# A Nanobody on a SnoaL-like Domain: Reading the Interface Residue by Residue

## The site and the starting sequence

One arginine, on a strand of the target, is the only positively charged residue in the site this nanobody covers. Around it lie several acidic residues, a helix face of mostly small side chains, and a few greasy ones. The target is a SnoaL-like domain-containing protein, and the sequence used may be one domain of it.

Target sequence: MSLYAKIKAAEDSRDVDAYLACLHDDFVFVRHQSGTEVTKAEWAPTVTAMMESSALEISKQRCLYENDDIMIEHQFMKFADGTSEAVLVVNHIKDGKIIRVETGATPIK

Starting nanobody: QVQLVESGGGLVQPGRSLRLSCAASGYTLSVDGDAWYRQAPGKQRELVASIGNKGTTIYADSVKGRFTISRDNGKNTVYLQMNSLKPEDTAVYYCNVLITDYWGQGTQVTVSS

A model of the two together, with the target as the first chain:
């Protein structure tokens, strides 16, 4: 099963533990506006909140490219405050797990 | 517009308690997740505690057993009860909503004799 397929399955089932198991122990999420890095431990609460949310909507999620080193996805997100974004997600892979995430987000009017 | 306003910080002696409050306007906290972060001088901002919209809590190891996060949905306010304060807890404390990533301006906590 590809890493994208594992991530998609965890998201579809709202399974926090399955999602976090796809992340490398040294995982960081890079905040696109500041360039600061969020550790796995610091990112886990956000994952939990996303899995618990009935107001967050993710649509048209697709894998644009995947190999052993990188997985790229694009999706649309609608947030609880009524705002929406088109989001490009770049996942760097090490040892079959996501070690670094970078995003580009475009607001949708 | 969304606004998060922290209060309750101050200068206290080691071993004492403080309760931080974060009141939200323009946004309903219970539909997201909430967190307290802190930043000491010269350090990166770090997670202290979080509470999900279903009440799931997560704490940093350094504060477990001493700090408690809670939310009052009727007041649209999230709290951080900080007991047994140590000099290492000295920082600016920030309120954050997890999914939409809104931040408050911060409140200073200084623990010093």
């Amino acid at each position: 099963m590809s890493l994208y397929a594992k991530i998609k399955a965890a998201e579809d089932s709202r399974d926090v533990d399955a999602y976090l198991a796809c992340l490398h122990d040294d995982f960081v999420f890079v905040r696109h506006q500041s360039g600061t890095e969020v550790t796995k431990a610091e990112w886990a609460p956000t994952v939990t909140a996303m899995m618990e949310s009935s107001a967050l909507e993710i649509s048209k999620q697709r894998c644009l490219y995947e190999n052993d080193d990188i997985m790229i996805e694009h999706q649309f997100m609608k947030f609880a405050d009524g705002t929406s974004e088109a989001v490009l997600v770049v996942n760097h892979i090490k040892d079959g797990k996501i070690i670094r995430v970078e995003t580009g987000a475009t607001p949708i009017k | 517009q969304v606004q998060l306003v922290e209060s309750g910080g101050g200068l206290v002696q080691p071993g004492r308690s403080l309760r931080l409050s974060c009141a939200a306007s323009g946004y309903t906290l219970s539909v997201d997740g909430d967190a307290w972060y802190r930043q000491a001088p010269g350090k990166q901002r770090e997670l202290v505690a979080s509470i999900g919209n279903k009440g799931t809590t997560i704490y940093a190891d350094s504060v477990k057993g001493r700090f408690t996060i809670s939310r009052d949905n009727g007041k649209n306010t999230v709290y951080l009860q900080m007991n047994s304060l140590k000099p290492e807890d000295t920082a600016v404390y920030y309120c954050n909503v997890l999914i939409t990533d809104y931040w408050g301006q911060g409140t200073q906590v200084t623990v010093s004799s």

Both chains are numbered sequentially from the first residue shown, so the nanobody numbers do not follow an antibody scheme.

The arginine is target Arg31, and in the starting model it forms a salt bridge with binder Asp101 in CDR3. Next to Asp101 in the loop, Leu98 rests on target Pro45 and Ala49, Ile99 reaches Ala49, Met50, Leu56 and Phe79, and Thr100 touches Phe79. CDR2 lies along the target helix: Asn53, Lys54 and Thr56 all meet Glu52, while Ile58 covers Pro45. CDR1 adds Tyr27 and Val31 near Ala80, and Tyr102 of CDR3 hydrogen-bonds to Asp81.

Every structure and every outcome below comes from a computer model, and none has been tested at the bench.

## CDR2 at Glu52, CDR3 at the helix and strands

The first design carries N53M, in CDR2. Predicted affinity is about the same as for the starting sequence, which stays the parent. Asn53 hydrogen-bonds to target Glu52 through its backbone and to the Glu52 backbone through its side chain. Met53 keeps the first bond, loses the second, and adds contact with Ala49 and Ser53. Extra greasy contact may offset the lost polar one.

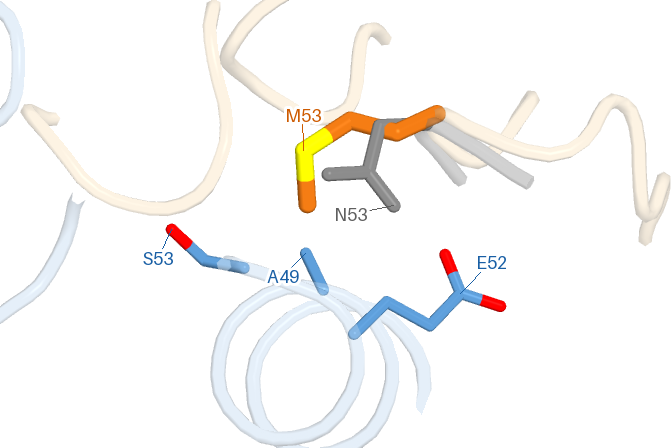
Close-up of N53M, with the old side chain in gray, the new one in orange and target residues Ala49, Glu52 and Ser53 in blue. These views use one predicted model apiece and draw its polar contacts as dashes; the text counts only contacts that most of the models share.

L98W places a much larger aromatic ring in CDR3. A large predicted loss follows, and the parent sequence is unchanged. Leu98 sits against target Pro45 and Ala49, whereas Trp98 cannot be placed reliably by the model, so its contacts are unknown. Its bulk is perhaps too much for a spot that leucine fills.

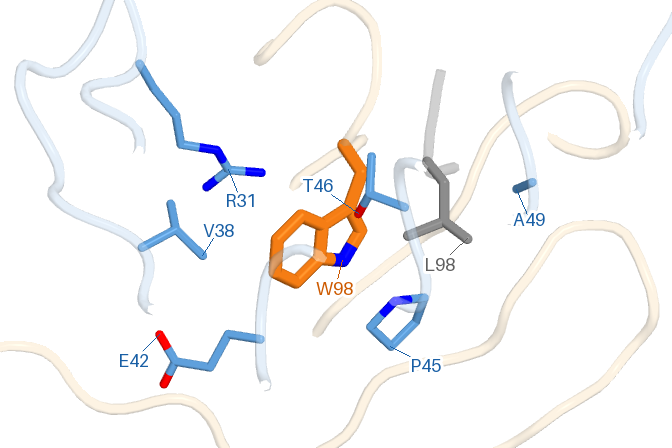
Close-up of L98W near target residues Pro45, Thr46 and Ala49.

The next design, T100R, replaces a small polar side chain in CDR3 with a long, positively charged one. It is expected to enhance affinity, and it becomes the new parent sequence. Thr100 only touches target Phe79. Arg100 keeps that contact and adds salt bridges to Asp81 and Glu85 and a hydrogen bond to Thr83. Opposite charges probably account for the gain, even though some neighboring contacts thin out: Tyr27 leaves Ala80, Ile99 leaves Leu56, and Tyr102 keeps only its hydrogen bond to Asp81.

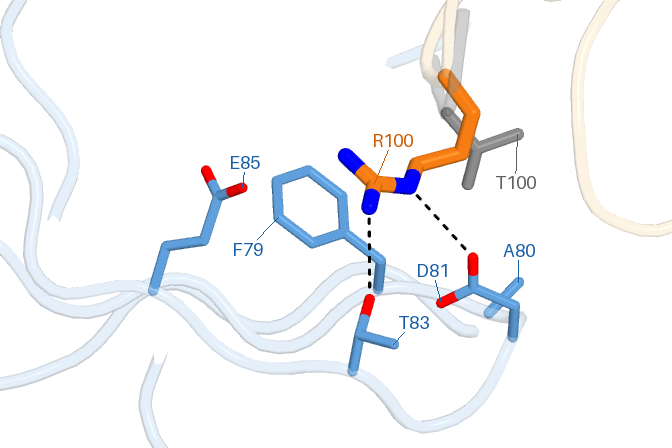
Close-up of T100R with target residues Phe79, Asp81, Thr83 and Glu85.

## Gly52 and the CDR3 loop

G52A adds a single methyl group in CDR2. Predicted affinity does not move noticeably, so the parent sequence stands. Gly52 has only a light contact with target Glu52; Ala52 touches both Thr48 and Glu52. CDR1 shifts too, with Val31 trading Ala80 for Ala55 and a backbone hydrogen bond to Ser53. A methyl group is small, and its added contact seems to count for little.

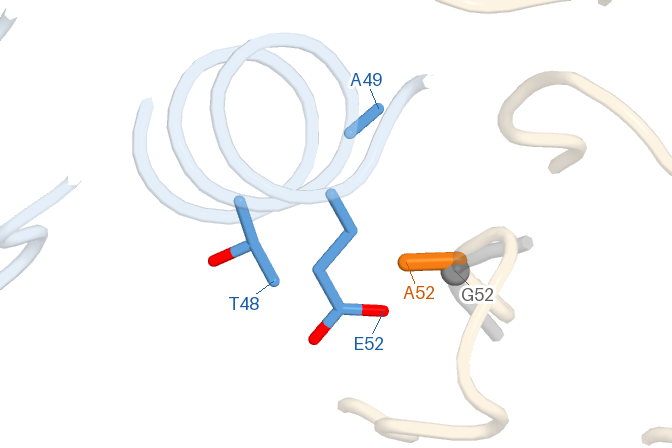
Close-up of G52A beside target residues Thr48 and Glu52.

With D101N, the negative charge facing target Arg31 is removed while the side chain stays nearly the same size. Predicted affinity is again level with the parent, which is kept. Asp101 both touches Arg31 and forms a salt bridge with it; Asn101 retains the touch alone. In this model, then, the salt bridge appears to contribute little overall.

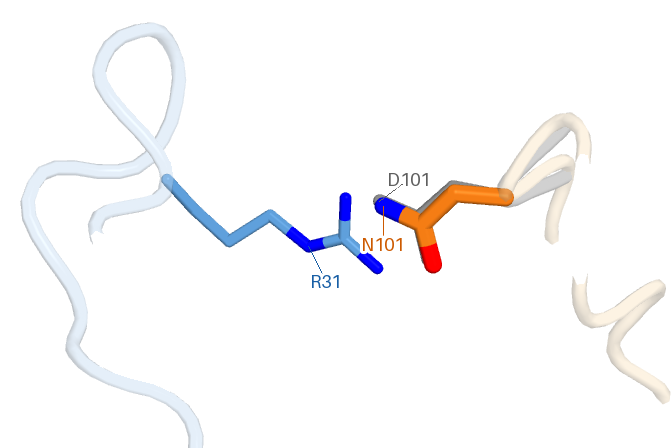
Close-up of D101N facing target residue Arg31.

L98E returns to the leucine of CDR3 and exchanges it for an acid. Predicted affinity falls, and the mutation is dropped. In the current parent, Leu98 rests on target Pro45, Thr46 and Ala49. Glu98 still lies against Pro45 and Thr46 and gains a backbone hydrogen bond to Arg31, but it loses Ala49. A charged group is likely a poor replacement for a greasy one here.

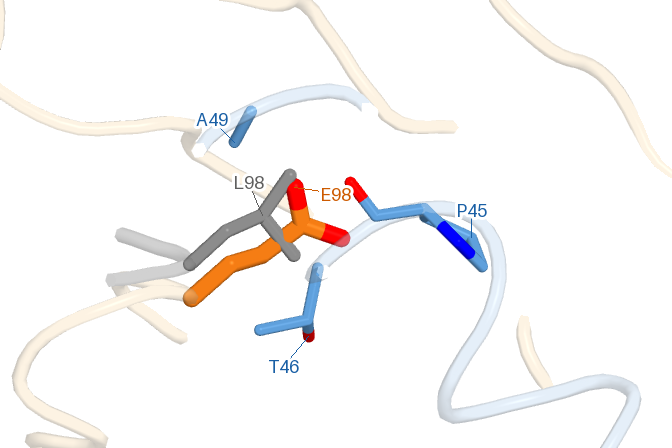
Close-up of L98E with target residues Pro45, Thr46 and Ala49.

I99V trims one carbon from the neighboring CDR3 side chain. This design is expected to reduce affinity, and the parent sequence is retained. The contacts do not explain why. Ile99 touches target Ala49, Met50 and Phe79; Val99 touches all three and Leu56 as well, and Val31 gains backbone hydrogen bonds to Ser53 and Ser54. One possibility is that the smaller side chain simply fills the greasy patch less well.

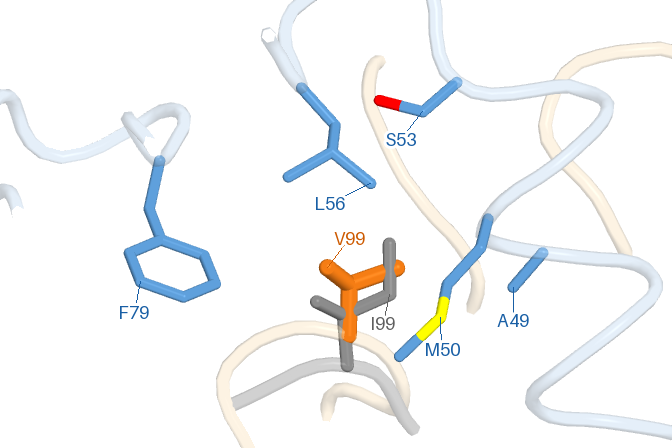
Close-up of I99V among target residues Ala49, Met50, Leu56 and Phe79.

## CDR2 and CDR1 at the edges

G52S gives position 52 a hydroxyl group. The prediction shows no real change, and the parent sequence carries on. Where Gly52 grazes target Glu52, Ser52 hydrogen-bonds to it. At the same time, the backbone hydrogen bond from Asn53 to Glu52 disappears. One polar contact seems to have been exchanged for another on the same target residue.

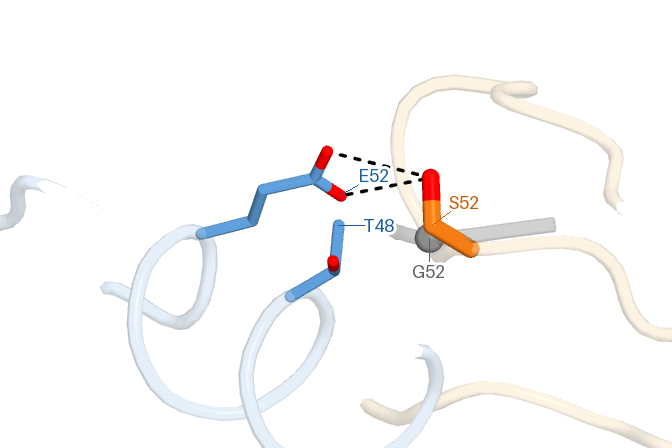
Close-up of G52S with target residues Thr48 and Glu52.

In CDR1, Y27F removes only the hydroxyl group of a tyrosine. Predicted affinity holds steady, and the parent is not replaced. Tyr27 rests on target Asp81, while Phe27 has no lasting contact with the target at all. That the loss goes unpunished suggests that Tyr27's contact is worth little in the model.

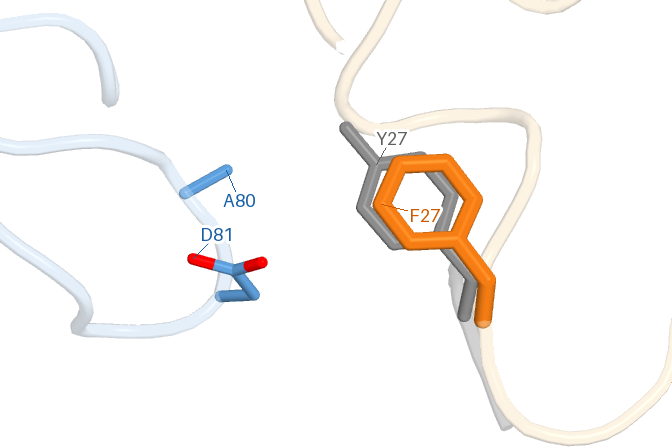
Close-up of Y27F near target residues Ala80 and Asp81.

## The Ser53–Ser54 loop and the Phe79 strand

N53E puts an acid at the CDR2 position where methionine was tried earlier. Predicted affinity rises, and this design becomes the parent sequence, now carrying T100R plus N53E. Asn53 makes a backbone hydrogen bond to target Glu52 and rests against it. Glu53 keeps both and extends to Ser53 and Ser54, with side-chain hydrogen bonds to both the backbone and the side chain of Ser54. The carboxylate can hydrogen-bond with this polar loop as methionine cannot, which may be why the two mutations fare differently. Val31 also moves from Ala80 to Ala55 and gains a backbone hydrogen bond to Ser53.

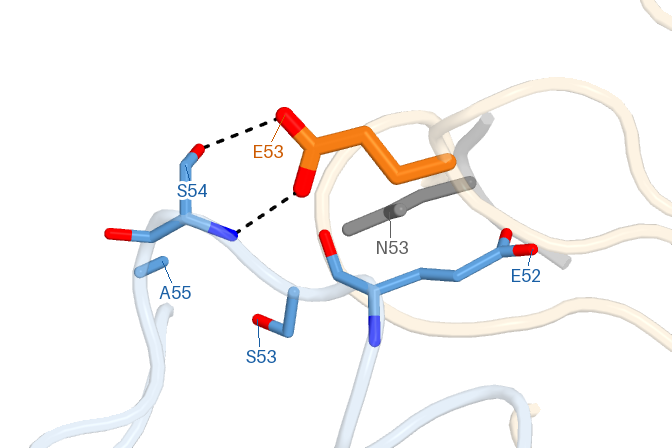
Close-up of N53E reaching target residues Glu52, Ser53 and Ser54.

D32Y swaps a small acid in CDR1 for a large aromatic residue. The predicted loss is large, and the parent sequence remains. Asp32 makes only slight contact with target Ala49. Tyr32 looks busier, touching Phe79 and Ala80 and hydrogen-bonding to the Ala80 backbone. Yet Tyr27 loses Ala80 and Asp81, and Ile99 loses Phe79. The bulky ring probably crowds out neighbors that already occupy this surface.

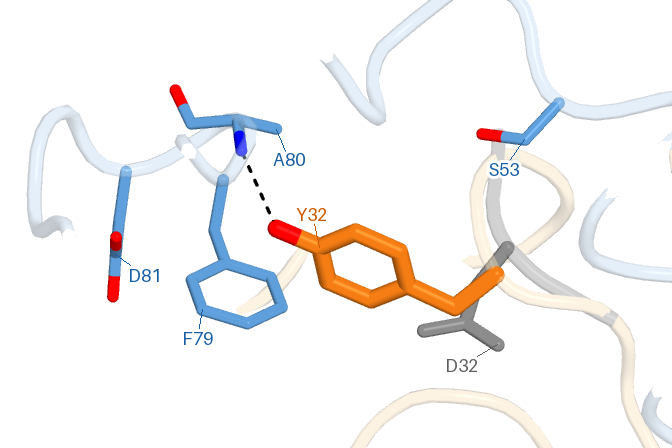
Close-up of D32Y beside target residues Phe79 and Ala80.

## Along the helix and back to Arg31

S50M lengthens a small CDR2 side chain into a flexible greasy one. Predicted affinity stays roughly where it was, and the mutation is not adopted. Ser50 has a faint contact with target Pro45; Met50 of the binder covers Pro45 and Thr48. Meanwhile Ile58 lets go of Pro45, so the new contact seems partly to replace an old one.

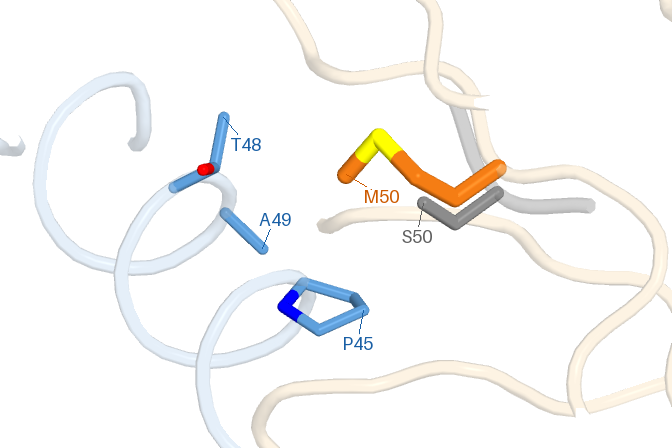
Close-up of S50M with target residues Pro45 and Thr48.

G52A appears again, this time on a parent that contains Glu53. Once more the predicted affinity is essentially that of the parent, which stays in place. Ala52 gains the same contacts with target Thr48 and Glu52 as before, but Glu53 loses its backbone hydrogen bond to Glu52. The small gain and the small loss may cancel.

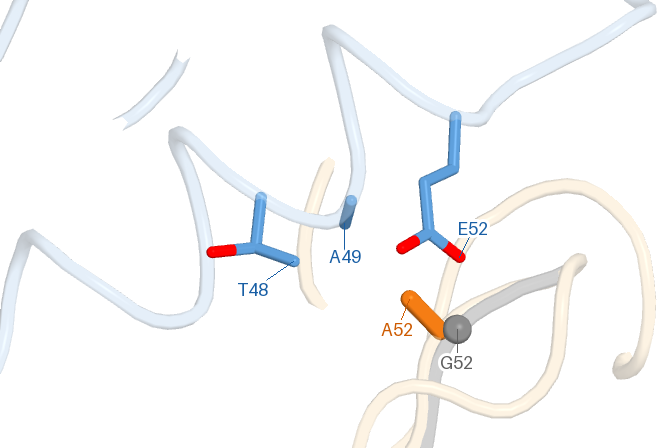
Close-up of G52A, made on the Glu53 parent, with target residues Thr48 and Glu52.

Y27L replaces the CDR1 tyrosine with a greasy side chain that has no ring. No meaningful change is predicted, and the parent sequence is kept. Tyr27 touches target Ala80 and Asp81 in this parent; Leu27 holds on to neither. Tyr102 also loses its hydrogen bond to Asp81, and Glu53 its contact with Ser53. As with phenylalanine, the result suggests that position 27 is tolerant.

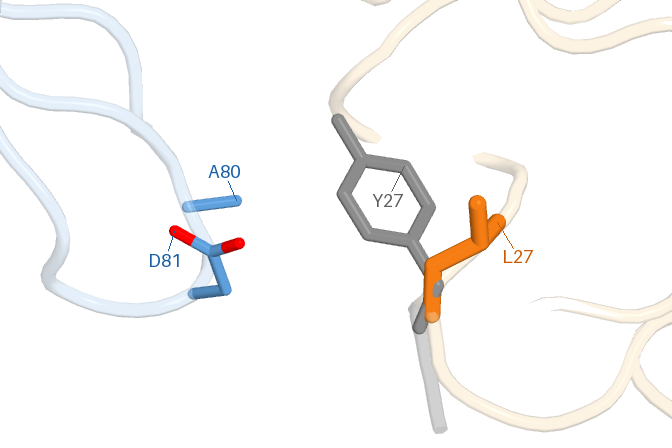
Close-up of Y27L near target residues Ala80 and Asp81.

T56V, in CDR2, exchanges a hydroxyl for a methyl group at almost constant size. Predicted affinity drops sharply, and the design is set aside. Thr56 rests on target Thr48 and hydrogen-bonds to Glu52. Val56 still touches Glu52 but loses both the hydrogen bond and the Thr48 contact. Valine's side chain cannot hydrogen-bond, a likely cause of the loss.

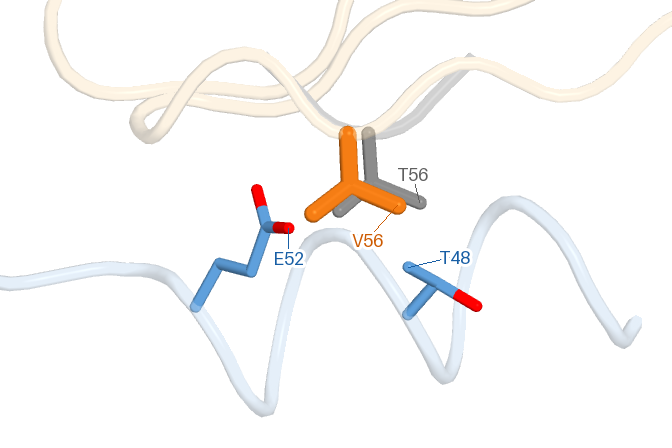
Close-up of T56V with target residues Thr48 and Glu52.

D101N is also made a second time, now with both Arg100 and Glu53 present. Here a predicted gain appears, and the mutation is carried forward. Asp101 has a salt bridge with target Arg31, while Asn101 has only a slight contact with it. The listed contacts do not explain an improvement, nor why the same change made no difference on the earlier parent.

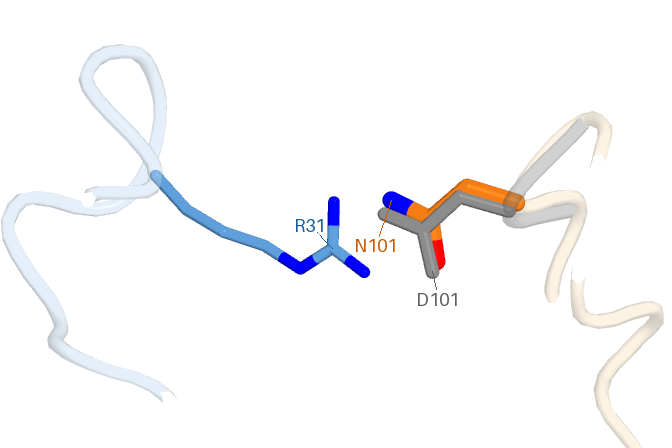
Close-up of D101N, made on the Glu53 parent, facing target residue Arg31.

## The best design

The best design is this last one, which combines T100R, N53E and D101N. Its predicted affinity is far higher than that of the starting sequence, and the model is confident of the interface.

Final nanobody: QVQLVESGGGLVQPGRSLRLSCAASGYTLSVDGDAWYRQAPGKQRELVASIGEKGTTIYADSVKGRFTISRDNGKNTVYLQMNSLKPEDTAVYYCNVLIRNYWGQGTQVTVSS

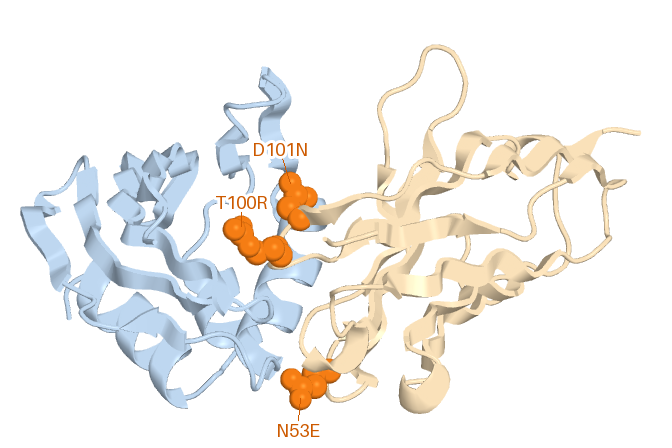
The whole complex, with the target in pale blue, the nanobody in pale orange and the side chains changed from the start as orange spheres.

## What this target wants from a binder

The predictions favor a greasy core in CDR3. Position 98 faces target Pro45 and Ala49 and prefers leucine to either a bulky tryptophan or a charged glutamate. Position 99 lies among Ala49, Met50, Leu56 and Phe79, and isoleucine is favored there over the slightly smaller valine.

Beside that core, the target's acids call for a positive charge. Arginine at position 100 can meet Asp81 and Glu85 while still touching Phe79; it is the only replacement tried there.

CDR2 needs polar side chains in the right places. Threonine at 56 appears important for its hydrogen bond to Glu52, and valine is a poor substitute. At 53, glutamate is favored for its hydrogen bonds to Ser54, while asparagine and methionine rank about equally with each other.

Other positions look forgiving. Alanine or serine at 52, methionine at 50, and phenylalanine or leucine at 27 all leave the prediction roughly unchanged. Position 101 is less settled: asparagine is neutral on one parent and helpful on another, so a salt bridge to Arg31 does not seem to be required, but the reason for the gain remains open.

What the predictions advise against is bulk at positions 32 and 98, charge at 98, and the loss of the hydroxyl at 56. They also caution against counting contacts: D32Y adds several of its own and still fares much worse, apparently at its neighbors' expense.